# Mutating a minibinder against a Pseudomonas CesT family protein

The target is a Tir chaperone (CesT) family protein from Pseudomonas.

Target sequence: MYDSAPRASGPAEEDFLFTFETHVLQKALPAFEEASRFARDRGLDCQVELLVDEDDHLQLCLFARLGGSQQPSFYRIVADTELQGLVHEQYATHGQHMRRLGADLDSLDGEVLDEQLAEFFQLAFGMHLDEPGHRRASGF

Starting binder sequence: STEELIKEAEELLEILKKADPSTLKIIAKVLKKLLKSMIKRGGEEEEQAEEFLKFAEEEYKKRSQ

Modelled complex:
Amino acid sequence: MYDSAPRASGPAEEDFLFTFETHVLQKALPAFEEASRFARDRGLDCQVELLVDEDDHLQLCLFARLGGSQQPSFYRIVADTELQGLVHEQYATHGQHMRRLGADLDSLDGEVLDEQLAEFFQLAFGMHLDEPGHRRASGF
Amino acid sequence: STEELIKEAEELLEILKKADPSTLKIIAKVLKKLLKSMIKRGGEEEEQAEEFLKFAEEEYKKRSQ
Repeated sequence: MYDSAPRASGPAEEDFLFTFETHVLQKALPAFEEASRFARDRGLDCQVELLVDEDDHLQLCLFARLGGSQQPSFYRIVADTELQGLVHEQYATHGQHMRRLGADLDSLDGEVLDEQLAEFFQLAFGMHLDEPGHRRASGF
Repeated sequence: STEELIKEAEELLEILKKADPSTLKIIAKVLKKLLKSMIKRGGEEEEQAEEFLKFAEEEYKKRSQ
């Protein structure tokens, strides 16, 4: 099984990263682009970008801002190679609020993405775009 | 595994065919990385991987021009 031979670590990490990139492109990118269109219809300046960080890891980013503000809010998906998963990072510039959710690659699907996108726009813009009758006491 | 990599490459090729111009470059980069890794390993998959690489490069050129 696992020996003292170190050669296997490179291919396993490459396999994980490739699966991450494939799932992000196949599942997350379409959801981000759809949400970006909905946000633009509602008056936000919103765009989706694919980026490569300094470790050559793919990131999917949605940037959004209201009315020509200086600093955009963002929701991005990044790899977590130590845990072989991913992190949903949401930053709301208005309140300087950062939220992180760690998840498995298998949980990257339309329902989770739609929920995360809806929460991002509510967090970042205080808009009740999709909170059907809810006045949830969010606890702070 | 090799079978999982081939499956992922085929799915990425379908995504490449439908990609918006803004994402096309990164998708092509990811697919090219996979196929080159398979070619470096050699053996039975090398010829199949070279076929996929050629097809992906042709699709990228068609879409970017």

All structures here, and all judgments of whether a mutation helps or harms binding, are computed rather than measured.

## Design 1

The binder receives histidine in place of Ile15, in its first helix, and arginine in place of Lys33, in its second. The starting binder has no reliable pose on the target, so neither old residue has known partners. The predicted verdict is that binding worsens. The pose remains uncertain, leaving no contacts to explain why, and both mutations are dropped.

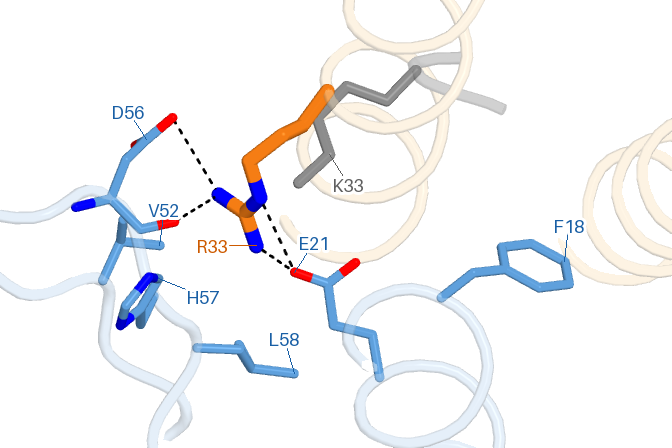
Arginine in place of binder Lys33 near target Phe18, Glu21 and Asp56, with the old side chain gray, the new one orange and target residues blue. Each close-up shows one of several predicted models, with close polar atoms joined by dashes; the discussion ignores those that don't recur across predictions.

## Design 2

The second helix of the starting binder takes glutamate in place of Lys29 and asparagine in place of Arg41, neither of which has established contacts. Under these mutations, predicted affinity moves downward. The binder still finds no dependable pose. Both remove positive charge, which may be unhelpful against an acidic target, and neither is kept.

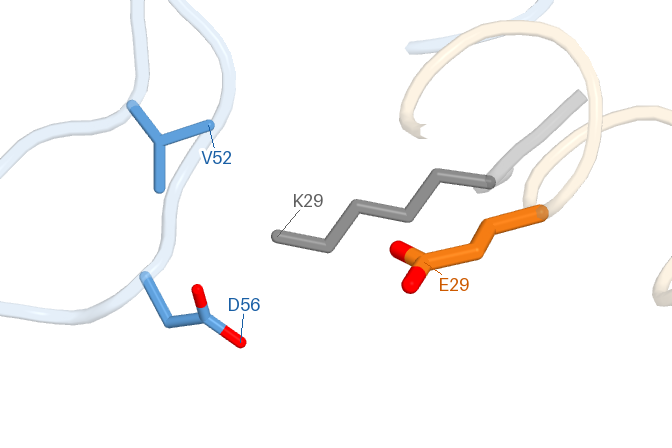
Glutamate in place of binder Lys29, with target Val52 and Asp56.

## Design 3

This design puts lysine in place of Ser1, at the binder's tip, and tyrosine in place of Lys33, again with no known contacts to lose. The pair appears detrimental to predicted binding. No trustworthy pose emerges to suggest a cause, and the starting binder remains the best design so far.

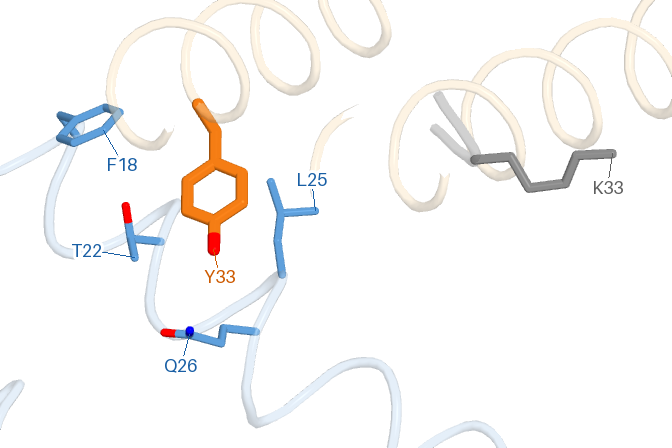
Tyrosine in place of binder Lys33 near target Phe18, Thr22 and Leu25, with the old binder laid onto the new pose.

## Design 4

The second helix gets glutamine in place of Leu34, whose partners are likewise unknown. After this mutation, predicted affinity for the target is higher.

A defined pose now appears. Gln34 rests against target Phe18 and hydrogen-bonds to that residue's backbone, as well as to target Glu21 and Thr22. Glutamine is similar to leucine in bulk but ends in an amide that can donate and accept hydrogen bonds, which probably helps fix the binder at one spot on this target helix. The mutation is carried forward.

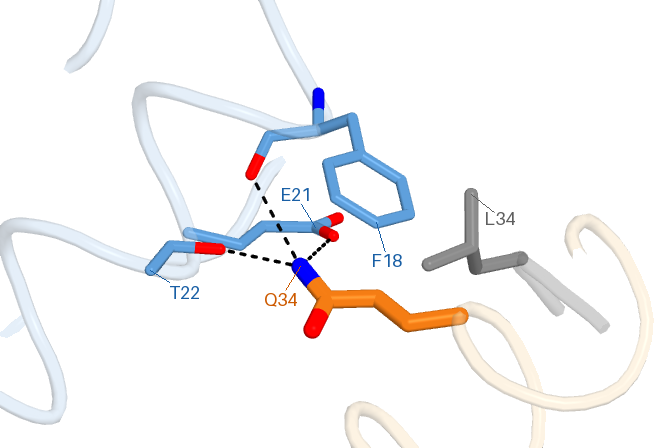
Glutamine in place of binder Leu34, with target Phe18, Glu21 and Thr22.

## Design 5

Next come lysine in place of binder Glu14, which has no consistent contact with the target, and asparagine in place of Thr23, which lies against target Leu50. The verdict is a large improvement in predicted binding.

Asn23 stays against Leu50 and adds a hydrogen bond to target Glu33, while Lys14 finds no regular partner. Binder Asp20 no longer sits close to the like charge of Glu33. Elsewhere, binder Leu12 meets target Thr22, Ser37 hydrogen-bonds to target Glu14, and Ile27 trades target Leu29 for Leu25, although binder Glu11 loses its bond to target Gln26.

Asparagine offers the more direct explanation, but lysine also makes the binder's charge more complementary to the acidic target, so the credit cannot be divided. Both are kept.

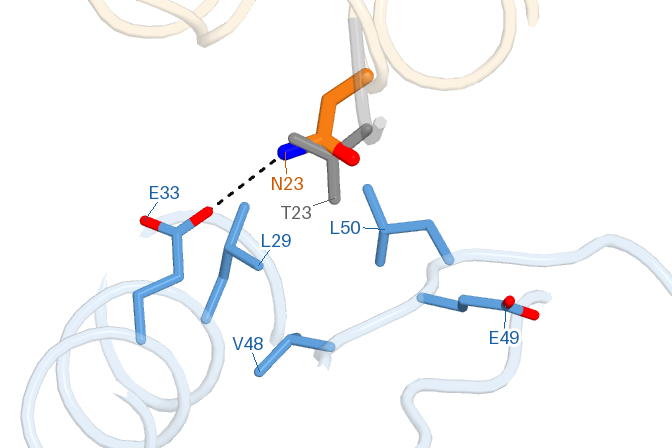
Asparagine in place of binder Thr23, with target Leu29, Glu33 and Leu50.

## Design 6

This design has threonine in place of Asn23 and glutamate in place of Gln34. The asparagine touches target Glu33 and Leu50, and the glutamine touches target Phe18 and Glu21. Under these mutations, predicted affinity moves sharply downward.

The pose is no longer reliable. A charged glutamate cannot donate hydrogen bonds as glutamine does, and would probably repel Glu21, though giving up Asn23 may contribute too. Both amides stay in the best design so far.

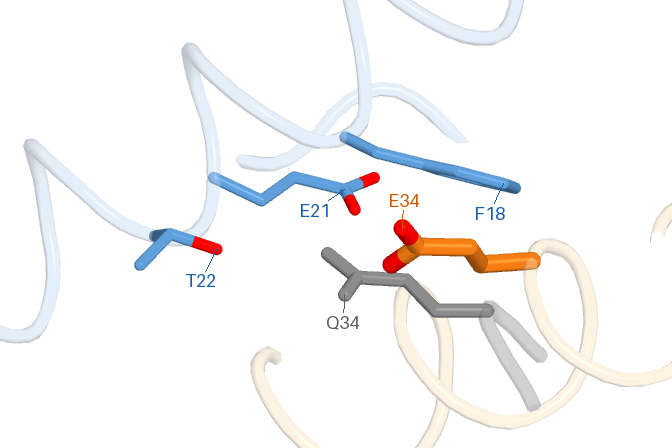
Glutamate in place of binder Gln34 near target Phe18, Glu21 and Thr22, with the variant laid onto the earlier pose.

## Design 7

The mutation is tyrosine in place of Ser37, a second-helix residue that hydrogen-bonds to target Glu14 and touches target Phe18. It appears strongly detrimental to predicted binding.

Tyr37 lies across target Glu14, Asp15 and Phe18, with its hydrogen bond now going to Asp15. Binder Arg41 loses its salt bridge to Glu14, and distant Asn23 loses its bond to target Glu33. The ring likely needs more room than the site offers and shifts the binder. Serine stays.

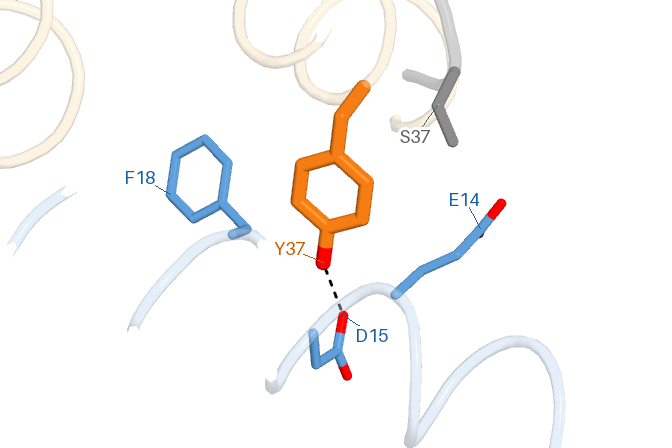
Tyrosine in place of binder Ser37, with target Glu14, Asp15 and Phe18.

## Design 8

The first helix takes phenylalanine in place of Leu12, which nestles against target Thr22 and Leu25. After this mutation, predicted affinity is much lower.

Phe12 keeps those partners and also reaches target Gln26. However, binder Glu8 comes away from Thr22, Ile27 leaves Leu25, and Asn23 swaps target Glu33 for the backbone of target Val48 and Leu50. A rigid ring seems to fit here only by disturbing other contacts, so leucine is retained.

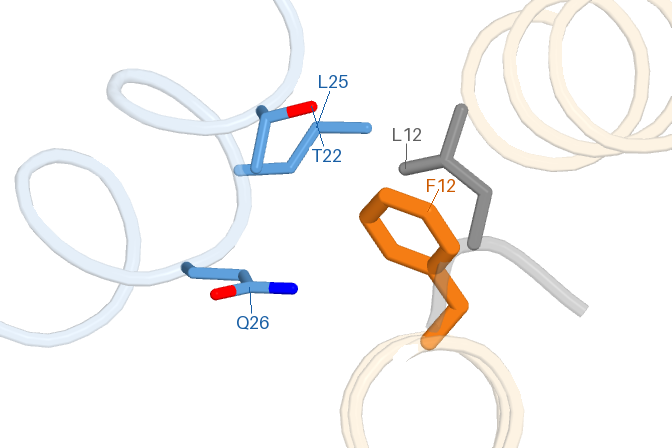
Phenylalanine in place of binder Leu12, with target Thr22, Leu25 and Gln26.

## Design 9

Here aspartate in place of Glu8 accompanies phenylalanine in place of Leu12. Binder Glu8 hydrogen-bonds to target Thr19 and touches Thr22, while Leu12 contacts target Thr22 and Leu25. The predicted verdict is that binding worsens greatly.

Asp8 only grazes target Gln26, Phe12 holds just Leu25, and binder Asn23 and Ser37 lose their bonds to target glutamates. Phenylalanine alone already gives a large predicted loss, so this says little about aspartate. Neither is kept.

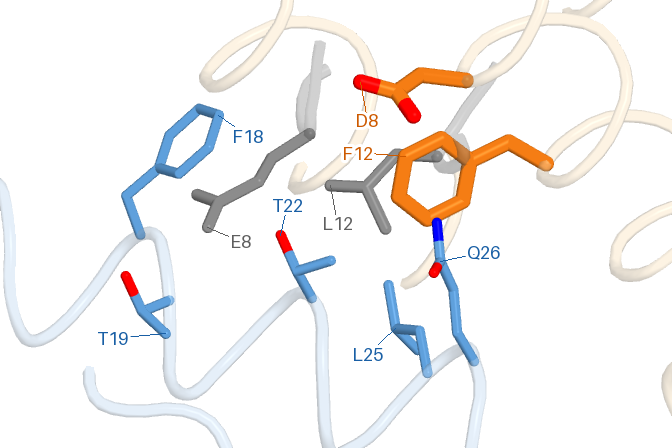
Phenylalanine in place of binder Leu12 and aspartate in place of Glu8, with target Thr19, Thr22, Leu25 and Gln26.

## Design 10

The second helix receives leucine in place of Ile26 and methionine in place of Arg41. The isoleucine sits on target Leu50 and Leu51, in a strand, and the arginine forms salt bridges with target Glu14 and Asp15. Under these mutations, predicted affinity falls steeply.

The binder loses its defined pose. Methionine has no charge to offer the acidic pair, and leucine branches differently from isoleucine and may fit the strand less well. Either could be responsible, and both are discarded.

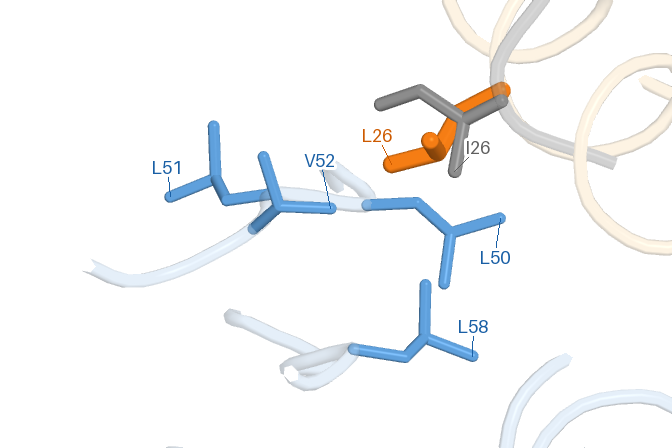
Leucine in place of binder Ile26, with target Leu50, Leu51, Val52 and Leu58.

## Design 11

Aspartate in place of Glu8 is now paired with tyrosine in place of Lys29. Binder Glu8 contacts target Thr19 and Thr22, and Lys29 forms a salt bridge with target Asp56. The pair appears beneficial to predicted binding.

The shorter Asp8 gives up Thr19 but still touches Thr22, and binder Ile27 slips off target Leu50. Tyr29 hydrogen-bonds to Asp56 and lies against both it and target Val52. Tyrosine may suit this mixed surface by keeping a polar link while covering a hydrophobic neighbor, although its effect is not isolated. Both mutations join the best design so far.

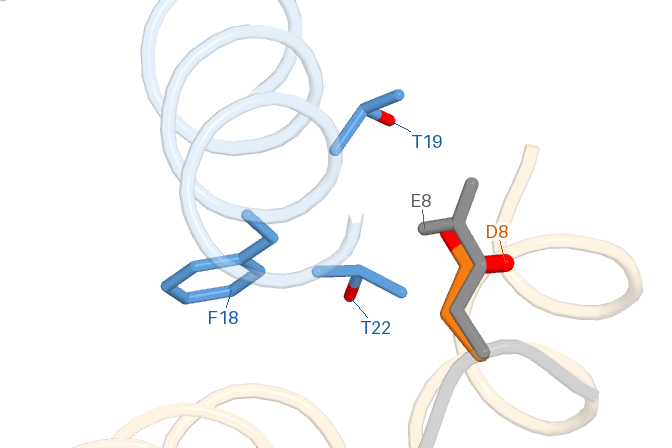
Aspartate in place of binder Glu8, with target Phe18, Thr19 and Thr22.

## Design 12

This design places arginine in place of Ile15, a first-helix residue resting on target Leu25 and Gln26. After the mutation, predicted affinity is far lower.

Arg15 touches target Leu25 and Pro30 but forms no salt bridge. Binder Leu5, Leu12 and Asn23 lose contact with target Asp15, Thr22 and Glu33, respectively. A long, charged side chain probably fits this largely nonpolar spot poorly, even on an acidic target. Isoleucine stays.

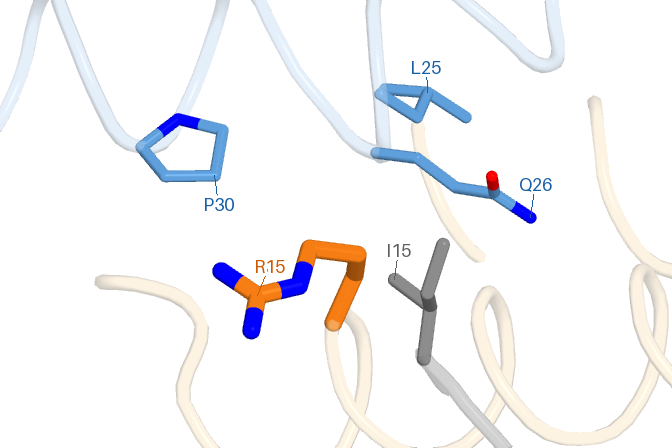
Arginine in place of binder Ile15, with target Leu25, Gln26 and Pro30.

## Design 13

The second helix gets alanine in place of Val30, which presses against target Glu21. The verdict is that predicted binding worsens considerably.

Ala30 hardly reaches Glu21. Binder Lys33 comes off target Phe18, and Gln34 loses its hydrogen bonds to Glu21 and the Phe18 backbone. Valine's bulk likely seats the helix so that these neighbors line up with their partners, and it is retained.

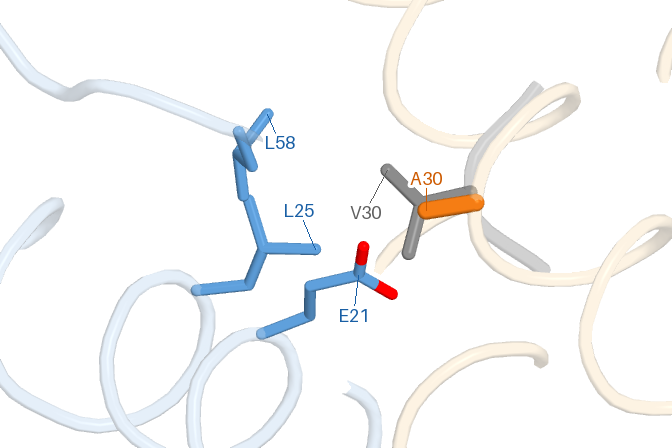
Alanine in place of binder Val30, with target Glu21, Leu25 and Leu58.

## Design 14

The mutation is phenylalanine in place of Leu5, which touches target Asp15 and Phe18 from early in the first helix. Under it, predicted affinity moves downward.

Phe5 makes no lasting contact with the target. Binder Lys33 also loses Phe18, although Ile27 regains target Leu50. The ring apparently cannot settle where leucine does, and the mutation is dropped.

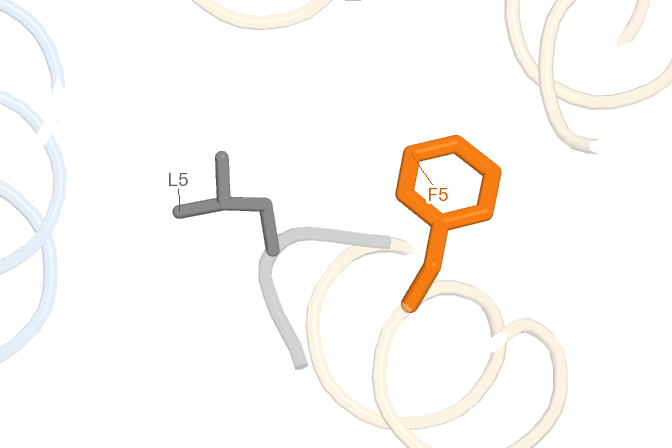
Phenylalanine in place of binder Leu5, with the old binder laid onto the new pose and no target residue close enough to draw.

## Design 15

The first helix takes isoleucine in place of Leu5 and lysine in place of Glu11. The leucine contacts target Asp15 and Phe18, while the glutamate only brushes target Gln26. Together the mutations appear detrimental to predicted binding.

Ile5 just skims Asp15 and misses Phe18, and Lys11 makes only glancing contact with target Thr22 and Gln26. As with phenylalanine, losing leucine's fit against Phe18 is a plausible cause, though lysine may share the blame. Neither is kept.

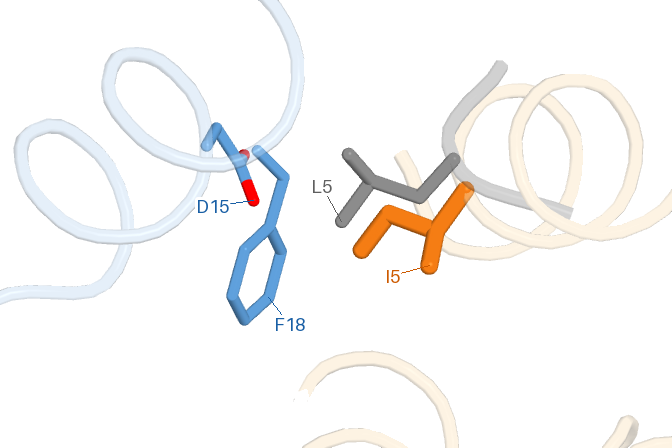
Isoleucine in place of binder Leu5, with target Asp15 and Phe18.

## Design 16

This design has leucine in place of Met38, a second-helix residue with no consistent target contact. After the mutation, predicted affinity is higher.

Leu38 has no regular target partner either, so the contacts do not explain the gain. Leucine is less flexible than methionine and may steady the binder's own fold. It is carried forward.

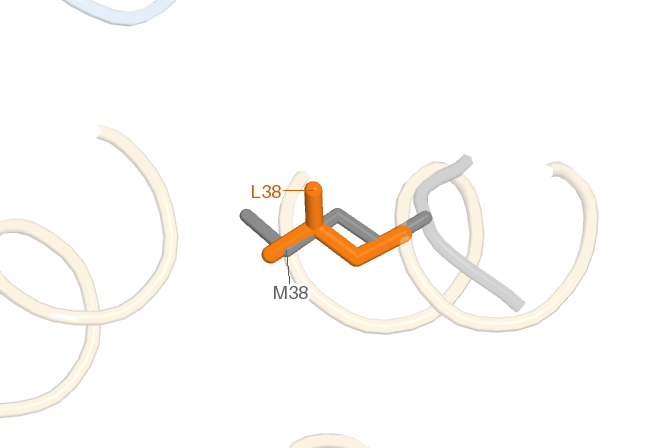
Leucine in place of binder Met38, with no target residue close enough to draw.

## Design 17

Phenylalanine in place of Leu12 is tried again, now with Asp8, Tyr29 and Leu38 present. The leucine still lies against target Thr22 and Leu25. The predicted verdict is much worse binding.

Phe12 touches the same residues, but binder Lys33 and Ser37 both lose target Phe18, which Leu38 now touches. Once more the ring seems to unsettle contacts beyond its own site, and leucine stays.

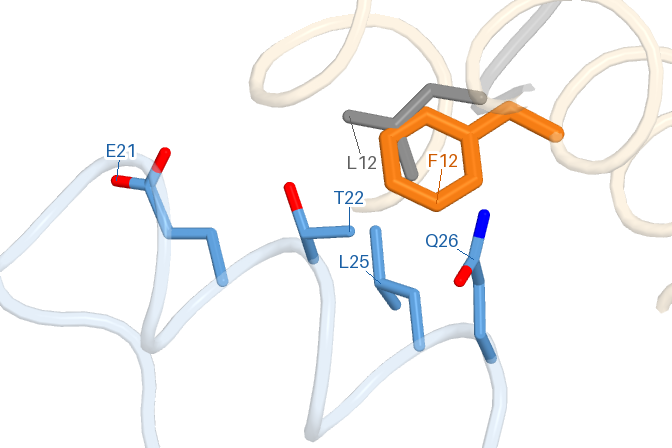
Phenylalanine in place of binder Leu12, with target Glu21, Thr22, Leu25 and Gln26.

## Design 18

The best design so far receives tyrosine in place of Ser37, which hydrogen-bonds to target Glu14 and touches Phe18. Under this mutation, predicted affinity drops sharply.

Tyr37 covers Glu14 and Phe18 and again directs its hydrogen bond to target Asp15. Binder Arg41 loses its salt bridge to Glu14, and Lys33 leaves Phe18. Crowding remains the likely cause, and serine is retained.

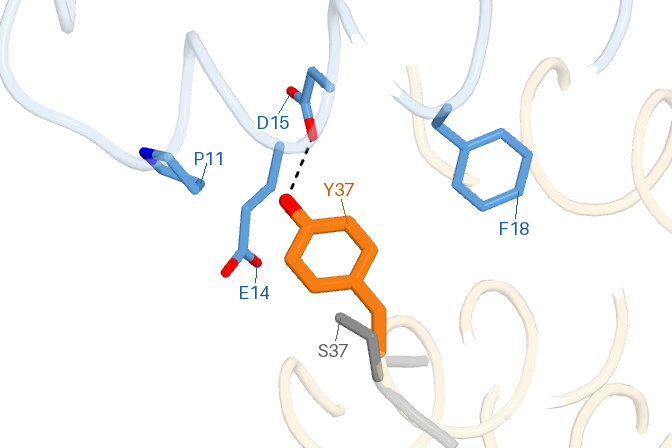
Tyrosine in place of binder Ser37, with target Glu14, Asp15 and Phe18.

## Design 19

This design combines phenylalanine in place of Leu12 with tyrosine in place of Ser37. The leucine touches target Thr22 and Leu25, and the serine touches target Glu14 and Phe18. The combination appears highly detrimental to predicted binding.

Phe12 scarcely reaches Leu25, while Tyr37 spreads over target Glu14, Asp15 and Phe18. Binder Asp8, Asn23 and Ile27 lose target Thr22, Glu33 and Leu25, respectively. Neither ring seems to make room for the other, and both are dropped.

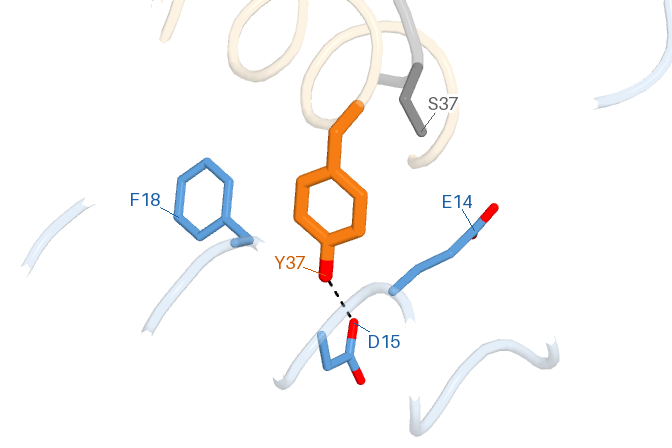
Tyrosine in place of binder Ser37, with target Glu14, Asp15 and Phe18.

## The resulting binder

Design 16 is the best overall, with a confidently modelled interface and far better predicted binding than the start. It carries the mutations to Asp8, Lys14, Asn23, Tyr29, Gln34 and Leu38.

Its sequence is: STEELIKDAEELLKILKKADPSNLKIIAYVLKKQLKSLIKRGGEEEEQAEEFLKFAEEEYKKRSQ

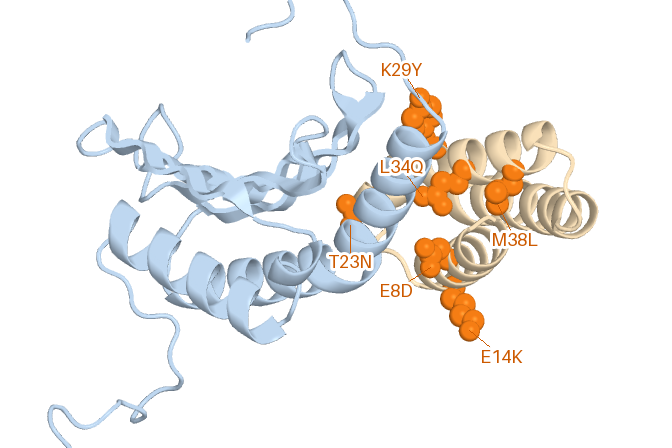
The whole final complex, with the target pale blue, the binder pale orange and side chains that differ from the start as orange spheres.

## What this target wants

The predictions favor moderately sized aliphatic side chains along the target helix that bears Phe18, Thr22, Leu25 and Gln26. Binder Leu5 meets Phe18, Leu12 covers Thr22 and Leu25, and Ile15 rests on Gln26, with Asp8 also touching Thr22. On the binder's second helix, Ile26, Ile27 and Val30 together cover target Glu21, Leu25, Leu50, Val52 and Leu58.

Around this core, they favor hydrogen-bond donors and positive charges facing the target's acidic residues. Binder Gln34, the best-supported polar gain, bonds to target Glu21 and the Phe18 backbone. A small Ser37 bonds to target Glu14, Arg41 pairs with target Glu14 and Asp15, and Lys33 bridges target Glu21 and Asp56. Asn23 at target Glu33 and Tyr29 at target Val52 and Asp56 fit the pattern, though each arrives with another mutation. Away from the interface, leucine is preferred to methionine at binder position 38.

The predictions disfavor aromatic rings at binder positions 5, 12 and 37, arginine at 15 and shrinking Val30 to alanine. Less certainly, they argue against an acid at 34 and against removing the charge at 41. A larger side chain that touches more of the target can still lower predicted affinity, so judge each mutation by what happens across the whole interface.